Side-chain recognition of the copper chaperone PCu(A)C by a minibinder

The target is PCu(A)C from Hypericibacter, a member of a family of bacterial copper chaperones. The sequence used may represent a single domain of the protein.

Target sequence: MIVRDMLGGFLALFIAVASAGQAHHYKQGPIEIDNPWARATVTAAPNGVAFVSLTNTGSEPDQLTDVASPAADMAQVHDMKVENDVMQMWLVGHVDLPAGGTVALAPNGLHIMLLGLKKPLAVGETFPLTLTFKKAGSITVDVTVEPMGATEPSQGG

Starting binder, 88 residues: QSASEKDIEKFNKELEKLLEKKKKGESIFISKEFIQLFIKVMQRGNPPSIDPEELRFEVLSLIGEFFSDSKVKIKTIRFDKDGFLRLV

The predicted pose of the binder on its target:
């Protein structure tokens, strides 16, 4: 009975690790990284965009300070807003991650701009994205490419 | 309602023209015809049940994505009084 309970718990851990090793969930220290995704692009598109949910489960604040991907010449975090039919978009130097808080990089807000795509992003492909946190350090995640008009990731919710 | 391969090819060609104008430092105006083609292309891989206001935000966001560069601190896009989008 005791050995079987240990095996059952160990099996659940392996299942959880396998799920975390897919394109949906990653962890870097206390930072949980959920559902990194990007929109597919047309051939002529010079840029792409990626999104991700970041949860700081730790007791201290952290910051997302850099993003990079070999899929593009450069990656930056941008923010945007639309008010009275005026859209503004600007470069963000860092993203604050409050202790216990979740920050969504999602359409119509904070997002990861992929400047100078090396090739079009095609539905069903993945590409690597490196996230650098001031305290937690760096992790490379696989970004899932969703259809061009997508407003959310397909699964992983 | 869905974009054809010809629609996607036309969209790519028009986008290339606009990007060349931007590269040359010329003024960029986004026509209603381009926006309609863009919506059609965007909807090819997405369900059509999106709230029209959200669809407008998505178009503005995607236009911002296409015309952003590393030097932009603030990029403003607005509808002109005649209903055209202006990149500033």
């Amino acid at each position: 009975m005791i050995v079987r309970d240990m095996l059952g718990g160990f099996l659940a851990l392996f299942i959880a690790v396998a799920s975390a090793g897919q394109a949906h969930h990653y962890k870097q220290g206390p930072i949980e990284i959920d559902n990194p995704w990007a929109r597919a692009t047309v051939t002529a598109a010079p840029n792409g965009v990626a999104f991700v949910s970041l949860t700081n489960t730790g007791s201290e604040p952290d910051q997302l300070t850099d993003v990079a991907s070999p899929a593009a010449d450069m990656a930056q975090v941008h923010d945007m807003k639309v008010e009275n039919d005026v859209m503004q978009m600007w470069l963000v130097g860092h993203v604050d991650l409050p202790a216990g808080g979740t920050v969504a990089l999602a359409p119509n807000g904070l997002h990861i701009m992929l400047l100078g795509l090396k090739k079009p992003l095609a539905v069903g492909e993945t590409f690597p994205l490196t996230l650098t946190f001031k305290k937690a350090g760096s992790i490379t995640v696989d970004v899932t490419v969703e259809p061009m008009g997508a407003t959310e990731p397909s699964q992983g919710g | 309602q869905s974009a054809s391969e010809k629609d996607i090819e036309k969209f790519n060609k028009e986008l290339e023209k606009l990007l060349e104008k931007k590269k040359k430092g010329e003024s960029i105006f986004i026509s209603k015809e381009f926006i309609q083609l863009f919506i059609k292309v965007m909807q090819r891989g997405n369900p059509p049940s999106i709230d029209p206001e959200e669809l407008r935000f998505e178009v503005l966001s995607l236009i911002g994505e296409f015309f952003s560069d590393s030097k932009v601190k603030i990029k403003t896009i607005r509808f002109d009084k005649d209903g055209f989008l202006r990149l500033v």

The site combines strands and loops. The target's strands present a methionine-rich surface that includes Val49, Met80, Met87, Met89 and Met113, with Arg39 supplying a positive charge. Its loops contribute the stretch from Val42 to Pro46 and the region around Met148. The starting binder lays helix 1 along the Val42 loop, helix 2 near Met148 and helix 3 across the strands, while its strand 2 pairs with the target backbone from Met87 to Met89.

All structures and effects on binding described here come from computational prediction and are best read as informed estimates, not measurements. Substitutions always refer to the binder. Each variant is built on and compared with the current lead, which at first is the starting design.

1. The p.Ile77Val variant is predicted to bind about as well as the current lead. Position 77 lies in strand 2, where both isoleucine and valine rest against target Met87 and form a backbone hydrogen bond with it. Both are β-branched residues suited to a strand, and the extra carbon of isoleucine appears dispensable. Ile77 stays.

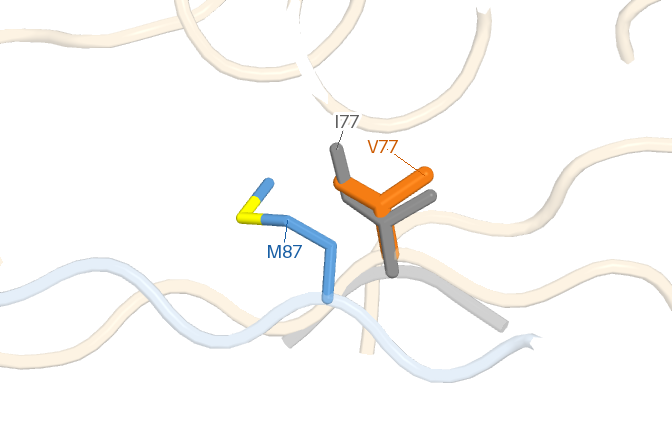
The p.Ile77Val substitution beside target Met87, with the old side chain in gray, the new one in orange and target residues in blue, as in all close-ups. Here and below, any dashes link polar atoms that lie close in one sampled model; the text counts only contacts that most of the models share.

2. For p.Glu58Gln/p.Lys75Ile, the predicted comparison with the current lead comes out better. In helix 3, Gln58 still touches target Thr151 but gives up the glutamate's salt bridge to Arg39 and hydrogen bond to Asn108. In strand 2, Ile75 keeps the backbone bond to target Met89, and neighboring Thr76 gains a hydrogen bond to target Gln88. Isoleucine may steady the paired strand, although the two substitutions cannot be credited separately. Both are carried forward.

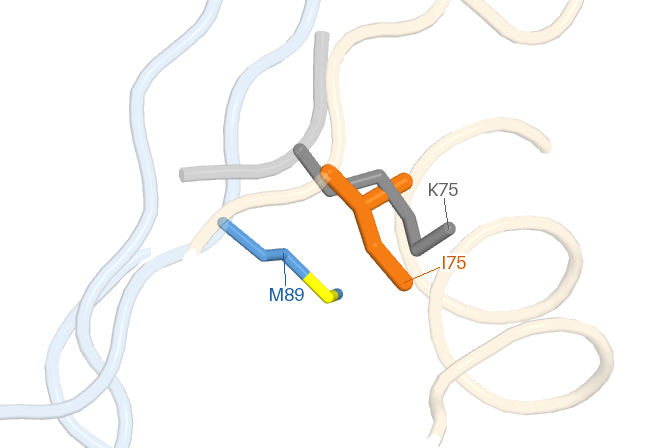
The p.Lys75Ile substitution beside target Met89.

3. The pair p.Leu15Val/p.Phe66Arg is predicted to render the binder far less potent at binding the target. In the lead, Leu15 of helix 1 meets target Ala44, and Phe66 of helix 3 meets Ala45. The variant cannot be placed reliably on the target, so its contacts are unknown. Shortening one hydrophobic side chain and replacing the other with a charged one could each undermine the support for this loop. Neither is kept.

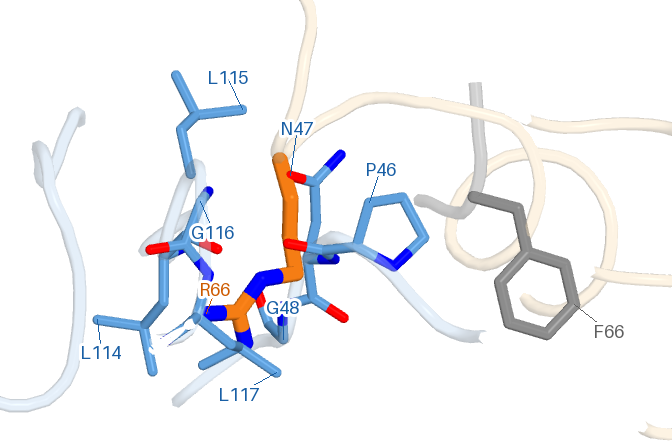
The p.Phe66Arg substitution, overlaid on the earlier design's pose, near target Pro46 to Gly48 and Leu114 to Lys118.

4. With p.Val41Trp, binding is expected to decrease relative to the current lead. Val41 in helix 2 only grazes target Val42 and Met148, whereas tryptophan presses against both. The added contact does not explain the decline, though a bulky indole may be awkward to accommodate between these loops. Val41 stays.

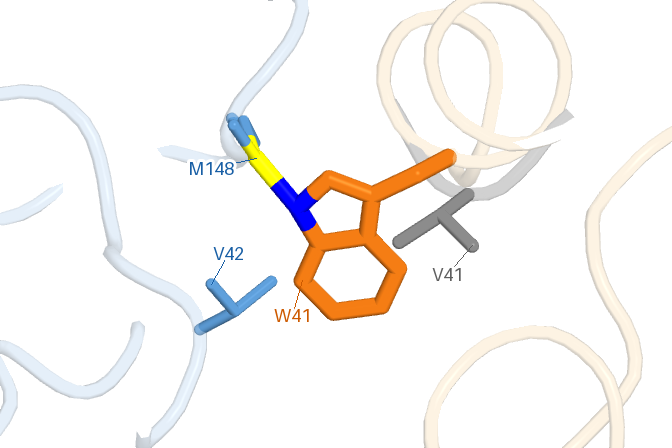
The p.Val41Trp substitution with target Val42 and Met148.

5. In the p.Glu16Asn variant, the modelled interaction is preserved at about the same strength. Glu16 in helix 1 leans on target Ala44, which the shorter asparagine hardly reaches. Alanine offers no partner for a charge, so this contact probably contributes little. The lead is unchanged.

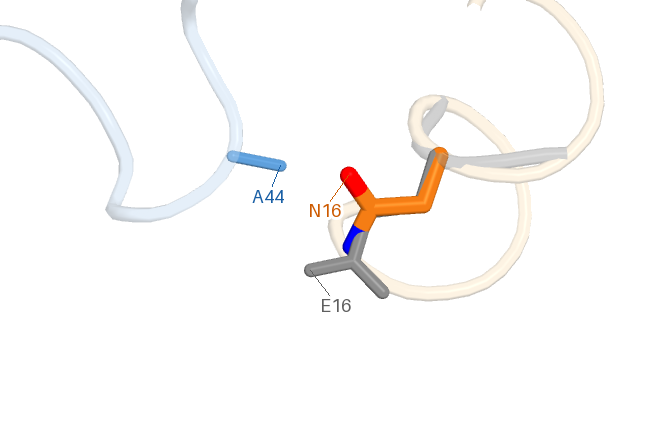
The p.Glu16Asn substitution near target Ala44, with the old binder overlaid on the new pose.

6. The p.Leu60Met/p.Phe66Arg variant is predicted to bind much less avidly than the current lead. Both positions belong to helix 3, where Leu60 contacts target Met87 and Phe66 contacts Ala45. Again, no dependable binding arrangement emerges. Arginine at 66 is shared with variant 3, making it the likelier cause, perhaps because its charge is poorly suited to a nonpolar setting. It is never tested alone, however, and both substitutions are dropped.

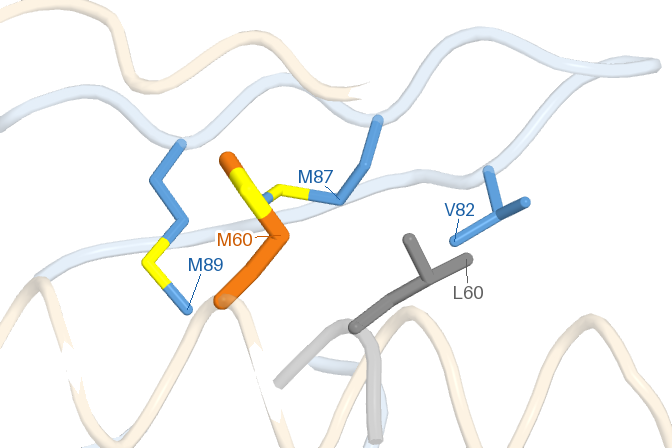
The p.Leu60Met substitution, overlaid on the earlier design's pose, with target Val82, Met87 and Met89.

7. Set against the current lead, p.Glu65Thr is computed to bind better. Glu65 in helix 3 forms a salt bridge with target Arg39 while lying against hydrophobic Val49 and Met113. Threonine loses the bridge and the Val49 contact, keeps Met113 and the backbone bond to Asn47, and nestles against Asn47 and Gly48. Elsewhere, binder Gln58 now hydrogen-bonds to Arg39, and Leu62 reaches target Met148. A compact, neutral side chain seems to suit this spot, possibly because the salt bridge does not repay the cost of shielding a carboxylate from water. Thr65 enters the lead.

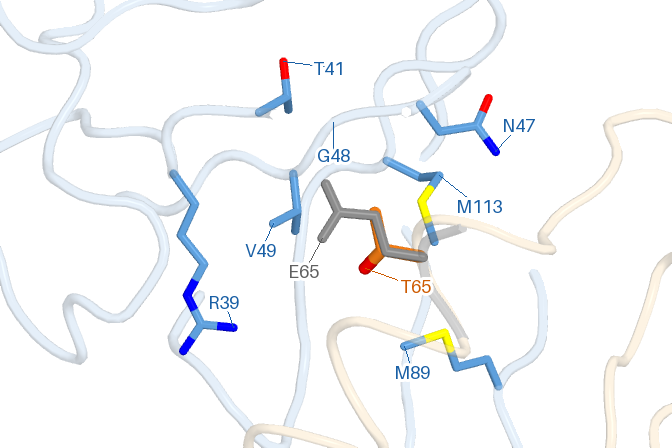
The p.Glu65Thr substitution among target Arg39, Thr41, Asn47, Gly48, Val49, Met89 and Met113.

8. The p.Asn12Ser substitution is predicted to make the binder far less potent. Asn12 in helix 1 fits against target Val42, Thr43 and Ala44 and hydrogen-bonds to the backbone of Thr43 and Ala44. Serine holds no lasting contact, and the binder shifts, losing the contacts of its Glu16 with target Ala44, Phe38 with Met148 and Gln58 with Arg39. The reach and bonding geometry of the amide appear to fix the helix against the loop. Asn12 is retained.

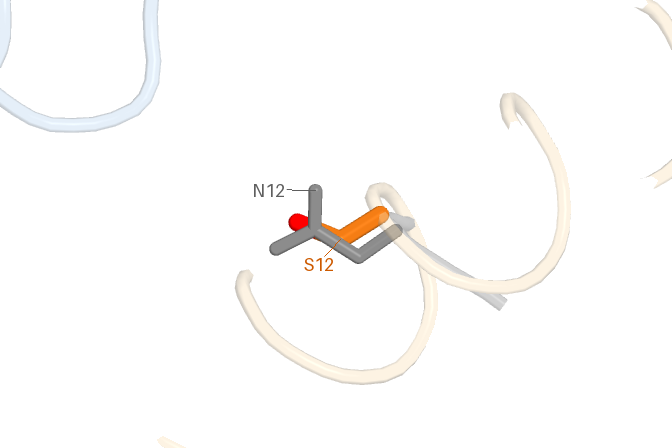
The p.Asn12Ser substitution, with the old binder overlaid on the new pose and no target residue close enough to be drawn.

9. Once p.Thr65Val/p.Ser68Tyr is introduced, binding is expected to increase. Valine exchanges the threonine hydroxyl for a methyl group and adds target Val49 and Met89 to the existing contacts. In the loop after helix 3, Tyr68 keeps the serine's backbone bond to Asn47 and its contact with Met113, and extends to His78 and Leu115. Binder Met42 gains contact with target Gly149, while Leu60 leaves target Val82 and Ser70 leaves target Met74. Fuller coverage of the hydrophobic surface plausibly explains the gain, which belongs to the pair. Both are adopted.

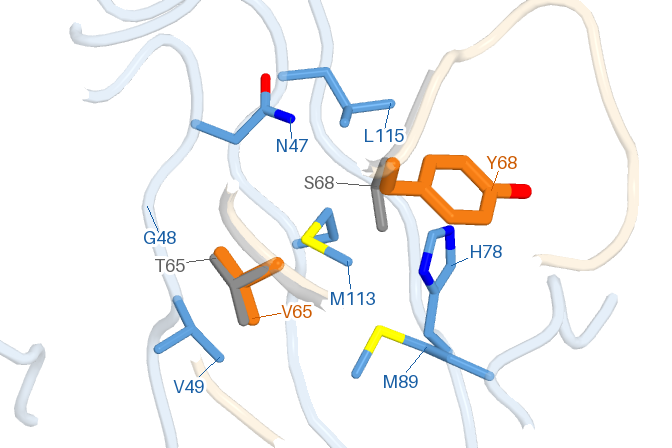
The p.Thr65Val/p.Ser68Tyr substitutions with target Asn47, Gly48, Val49, His78, Met89, Met113 and Leu115.

10. In the p.Phe11Ile/p.Gly64Tyr variant, the modelled interaction is greatly weakened. Ile11 in helix 1 only brushes target Val42, against which phenylalanine sits. Gly64 in helix 3 makes slight contact with the target methionines, whereas Tyr64 reaches His78, Met113 and Leu115, the patch that Tyr68 covers in the lead. The binder moves, and despite new contacts such as a salt bridge from Glu54 to target Arg39, helix 2 loses contacts with Met148 and Gly149. Crowding at 64, a looser hold at 11, or both may be responsible. Neither is kept.

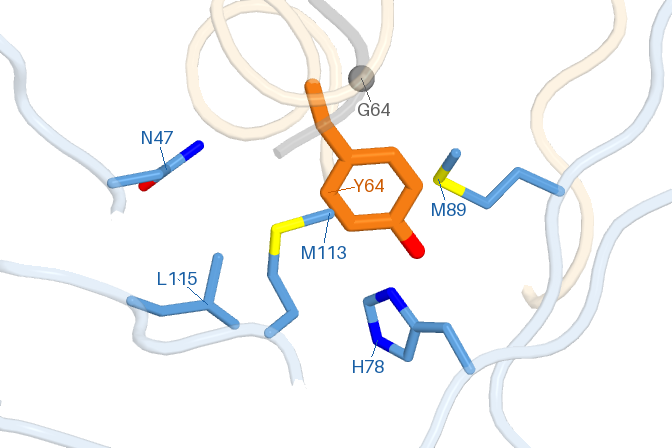
The p.Gly64Tyr substitution with target Asn47, His78, Met89, Met113 and Leu115, the old binder being overlaid on the new pose.

11. The p.Val65Thr/p.Ile74Trp variant is predicted to bind less avidly than the current lead. Restoring threonine forfeits target Val49 and Met89. In strand 2, Ile74 touches both target Gln88 and Trp90, but tryptophan retains only Trp90. Binder Met42 also loses its close fit with target Gly149. The result is consistent with a preference for valine at 65, though the tryptophan may share the blame. The lead stands.

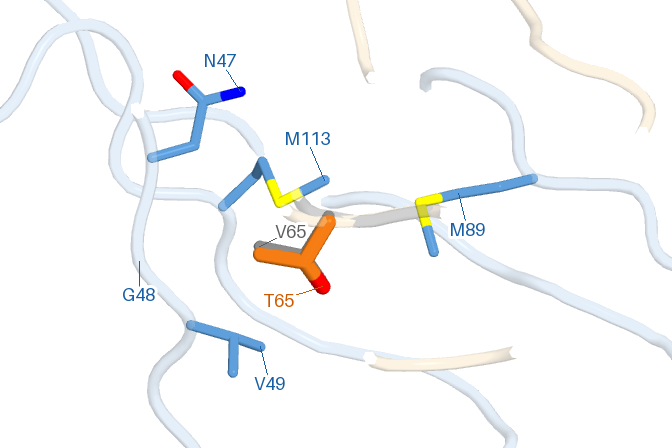
The p.Val65Thr substitution with target Asn47, Gly48, Val49, Met89 and Met113.

12. For p.Val65Leu, predicted binding is worse than that of the current lead. Leucine keeps most of the valine's partners but misses target Met89. Binder Leu60 regains target Val82, yet Phe38 and Val41 part from target Met148, and Met42 no longer lies against Gly149. Hydrophobicity alone is apparently insufficient, and the longer side chain may disturb the seating of the helices. Val65 stays.

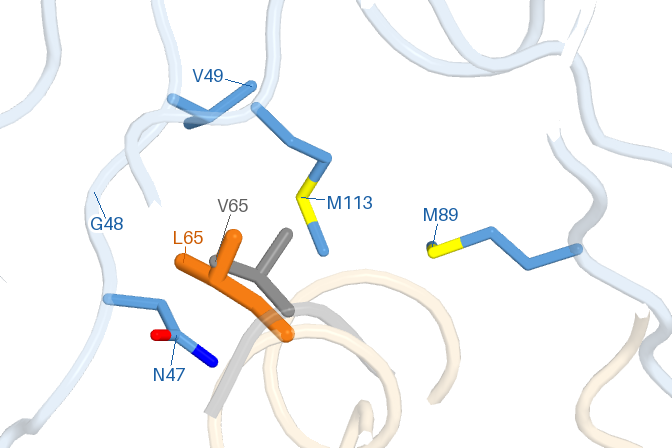
The p.Val65Leu substitution with target Asn47, Gly48, Val49, Met89 and Met113.

13. The p.Arg44His substitution is predicted to leave the binder neither more nor less potent. Either side chain at this loop position only skims target Pro147. Binder Asn46 gains contact with target Gly149, while Glu16 slips from target Ala44, and Phe38 and Val41 from target Met148, with no evident net effect. The position seems peripheral, and Arg44 remains.

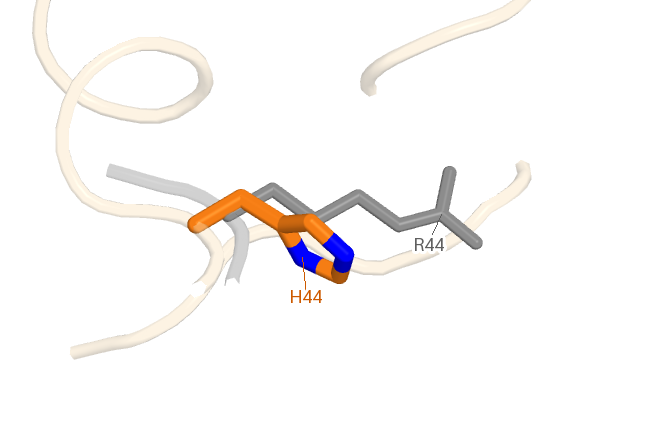
The p.Arg44His substitution, with no target residue close enough to be drawn.

14. With p.Phe11Tyr/p.Phe57His, binding is expected to fall far below that of the current lead. Tyr11 still meets target Val42. In helix 3, His57 keeps Val82 but loses the phenylalanine's contact with Asn108. Nearby, Gln58 separates from target Arg39 and Thr151, and Leu62 from Met148. These losses suggest that the smaller, more polar ring at 57 loosens the helix, but the hydroxyl added at 11 cannot be excluded as a cause. Both phenylalanines are retained.

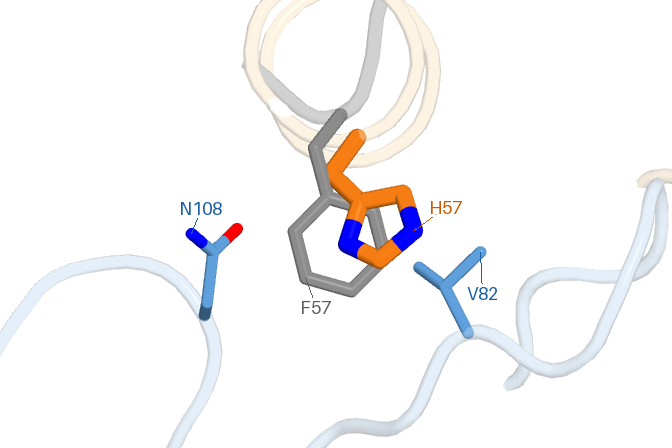
The p.Phe57His substitution with target Val82 and Asn108.

15. In the p.Leu19Ile variant, the modelled interaction holds roughly level. Both isomers at this helix 1 position touch target Pro46, suggesting that the proline ring accepts a nonpolar neighbor with either branching pattern. Leu19 stays.

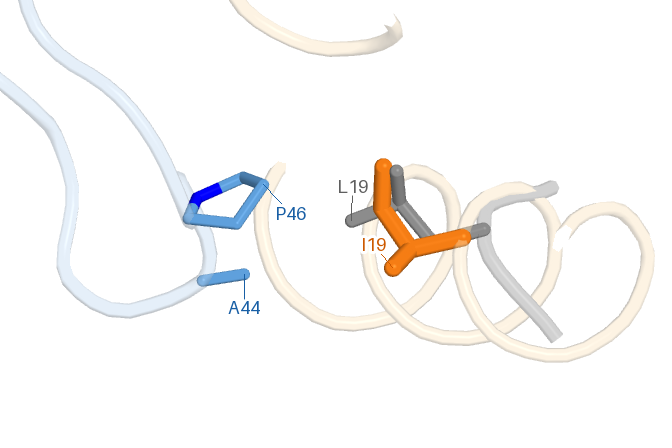
The p.Leu19Ile substitution near target Ala44 and Pro46.

16. The p.Phe79Gln variant is predicted to bind more avidly than the current lead. In strand 2, Phe79 lies against target Asp85 and makes a backbone hydrogen bond with it. Glutamine keeps the bond and gives up the side-chain contact. The contacts do not account for the gain, although a polar amide may be more comfortable than a phenyl ring beside a charged loop residue. Gln79 is carried forward.

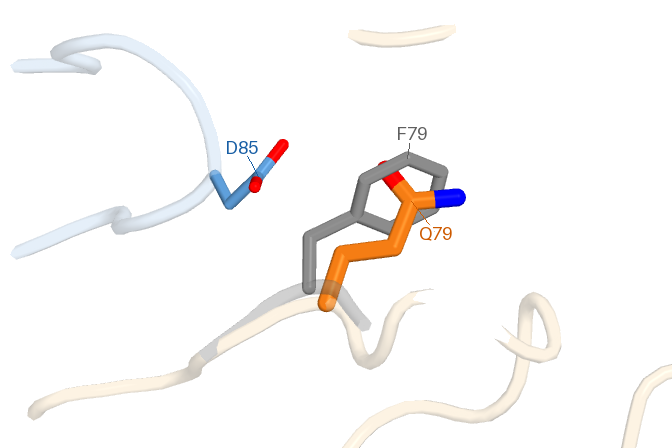
The p.Phe79Gln substitution beside target Asp85.

The best design overall is variant 16, which differs from the start by p.Glu58Gln/p.Glu65Val/p.Ser68Tyr/p.Lys75Ile/p.Phe79Gln. It is predicted to bind far better than the starting design, and its interface is modelled with confidence.

Final sequence: QSASEKDIEKFNKELEKLLEKKKKGESIFISKEFIQLFIKVMQRGNPPSIDPEELRFQVLSLIGVFFYDSKVKIITIRQDKDGFLRLV

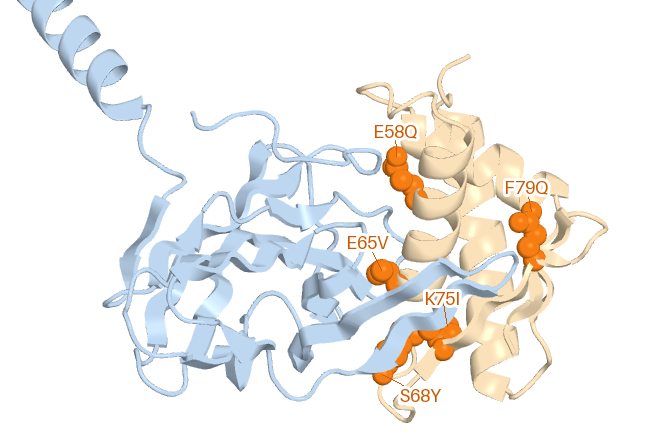
The whole final complex, with the target in pale blue, the binder in pale orange and side chains that differ from the start as orange spheres.

Against this target, the predictions favor a binder that grips the Val42 loop, covers the methionine-rich surface and pairs with the exposed strand. The loop calls for asparagine at binder position 12, whose amide bonds to the backbone of target Thr43 and Ala44. Position 65 is best filled by a compact, nonpolar, β-branched side chain, with valine reaching target Val49, Met89 and Met113. Alongside it, tyrosine at 68 covers His78 and Leu115. Binder residues 73 to 79 supply backbone pairing from target Leu91 to Asp85, with isoleucine or valine at 77 and glutamine preferred to phenylalanine at 79. Isoleucine at 75 and glutamine at 58 are favored as a pair. Positions 16, 19 and 44 tolerate the replacements tried.

The predictions disfavor serine at 12, tryptophan at 41, and glutamate or leucine at 65. On the less direct evidence of paired substitutions, they also favor keeping phenylalanine at 11, 57 and 66 and glycine at 64, with arginine at 66 especially suspect. The starting salt bridges to target Arg39 appear dispensable, and in these models a well-fitted side chain counts for more than added charge or bulk.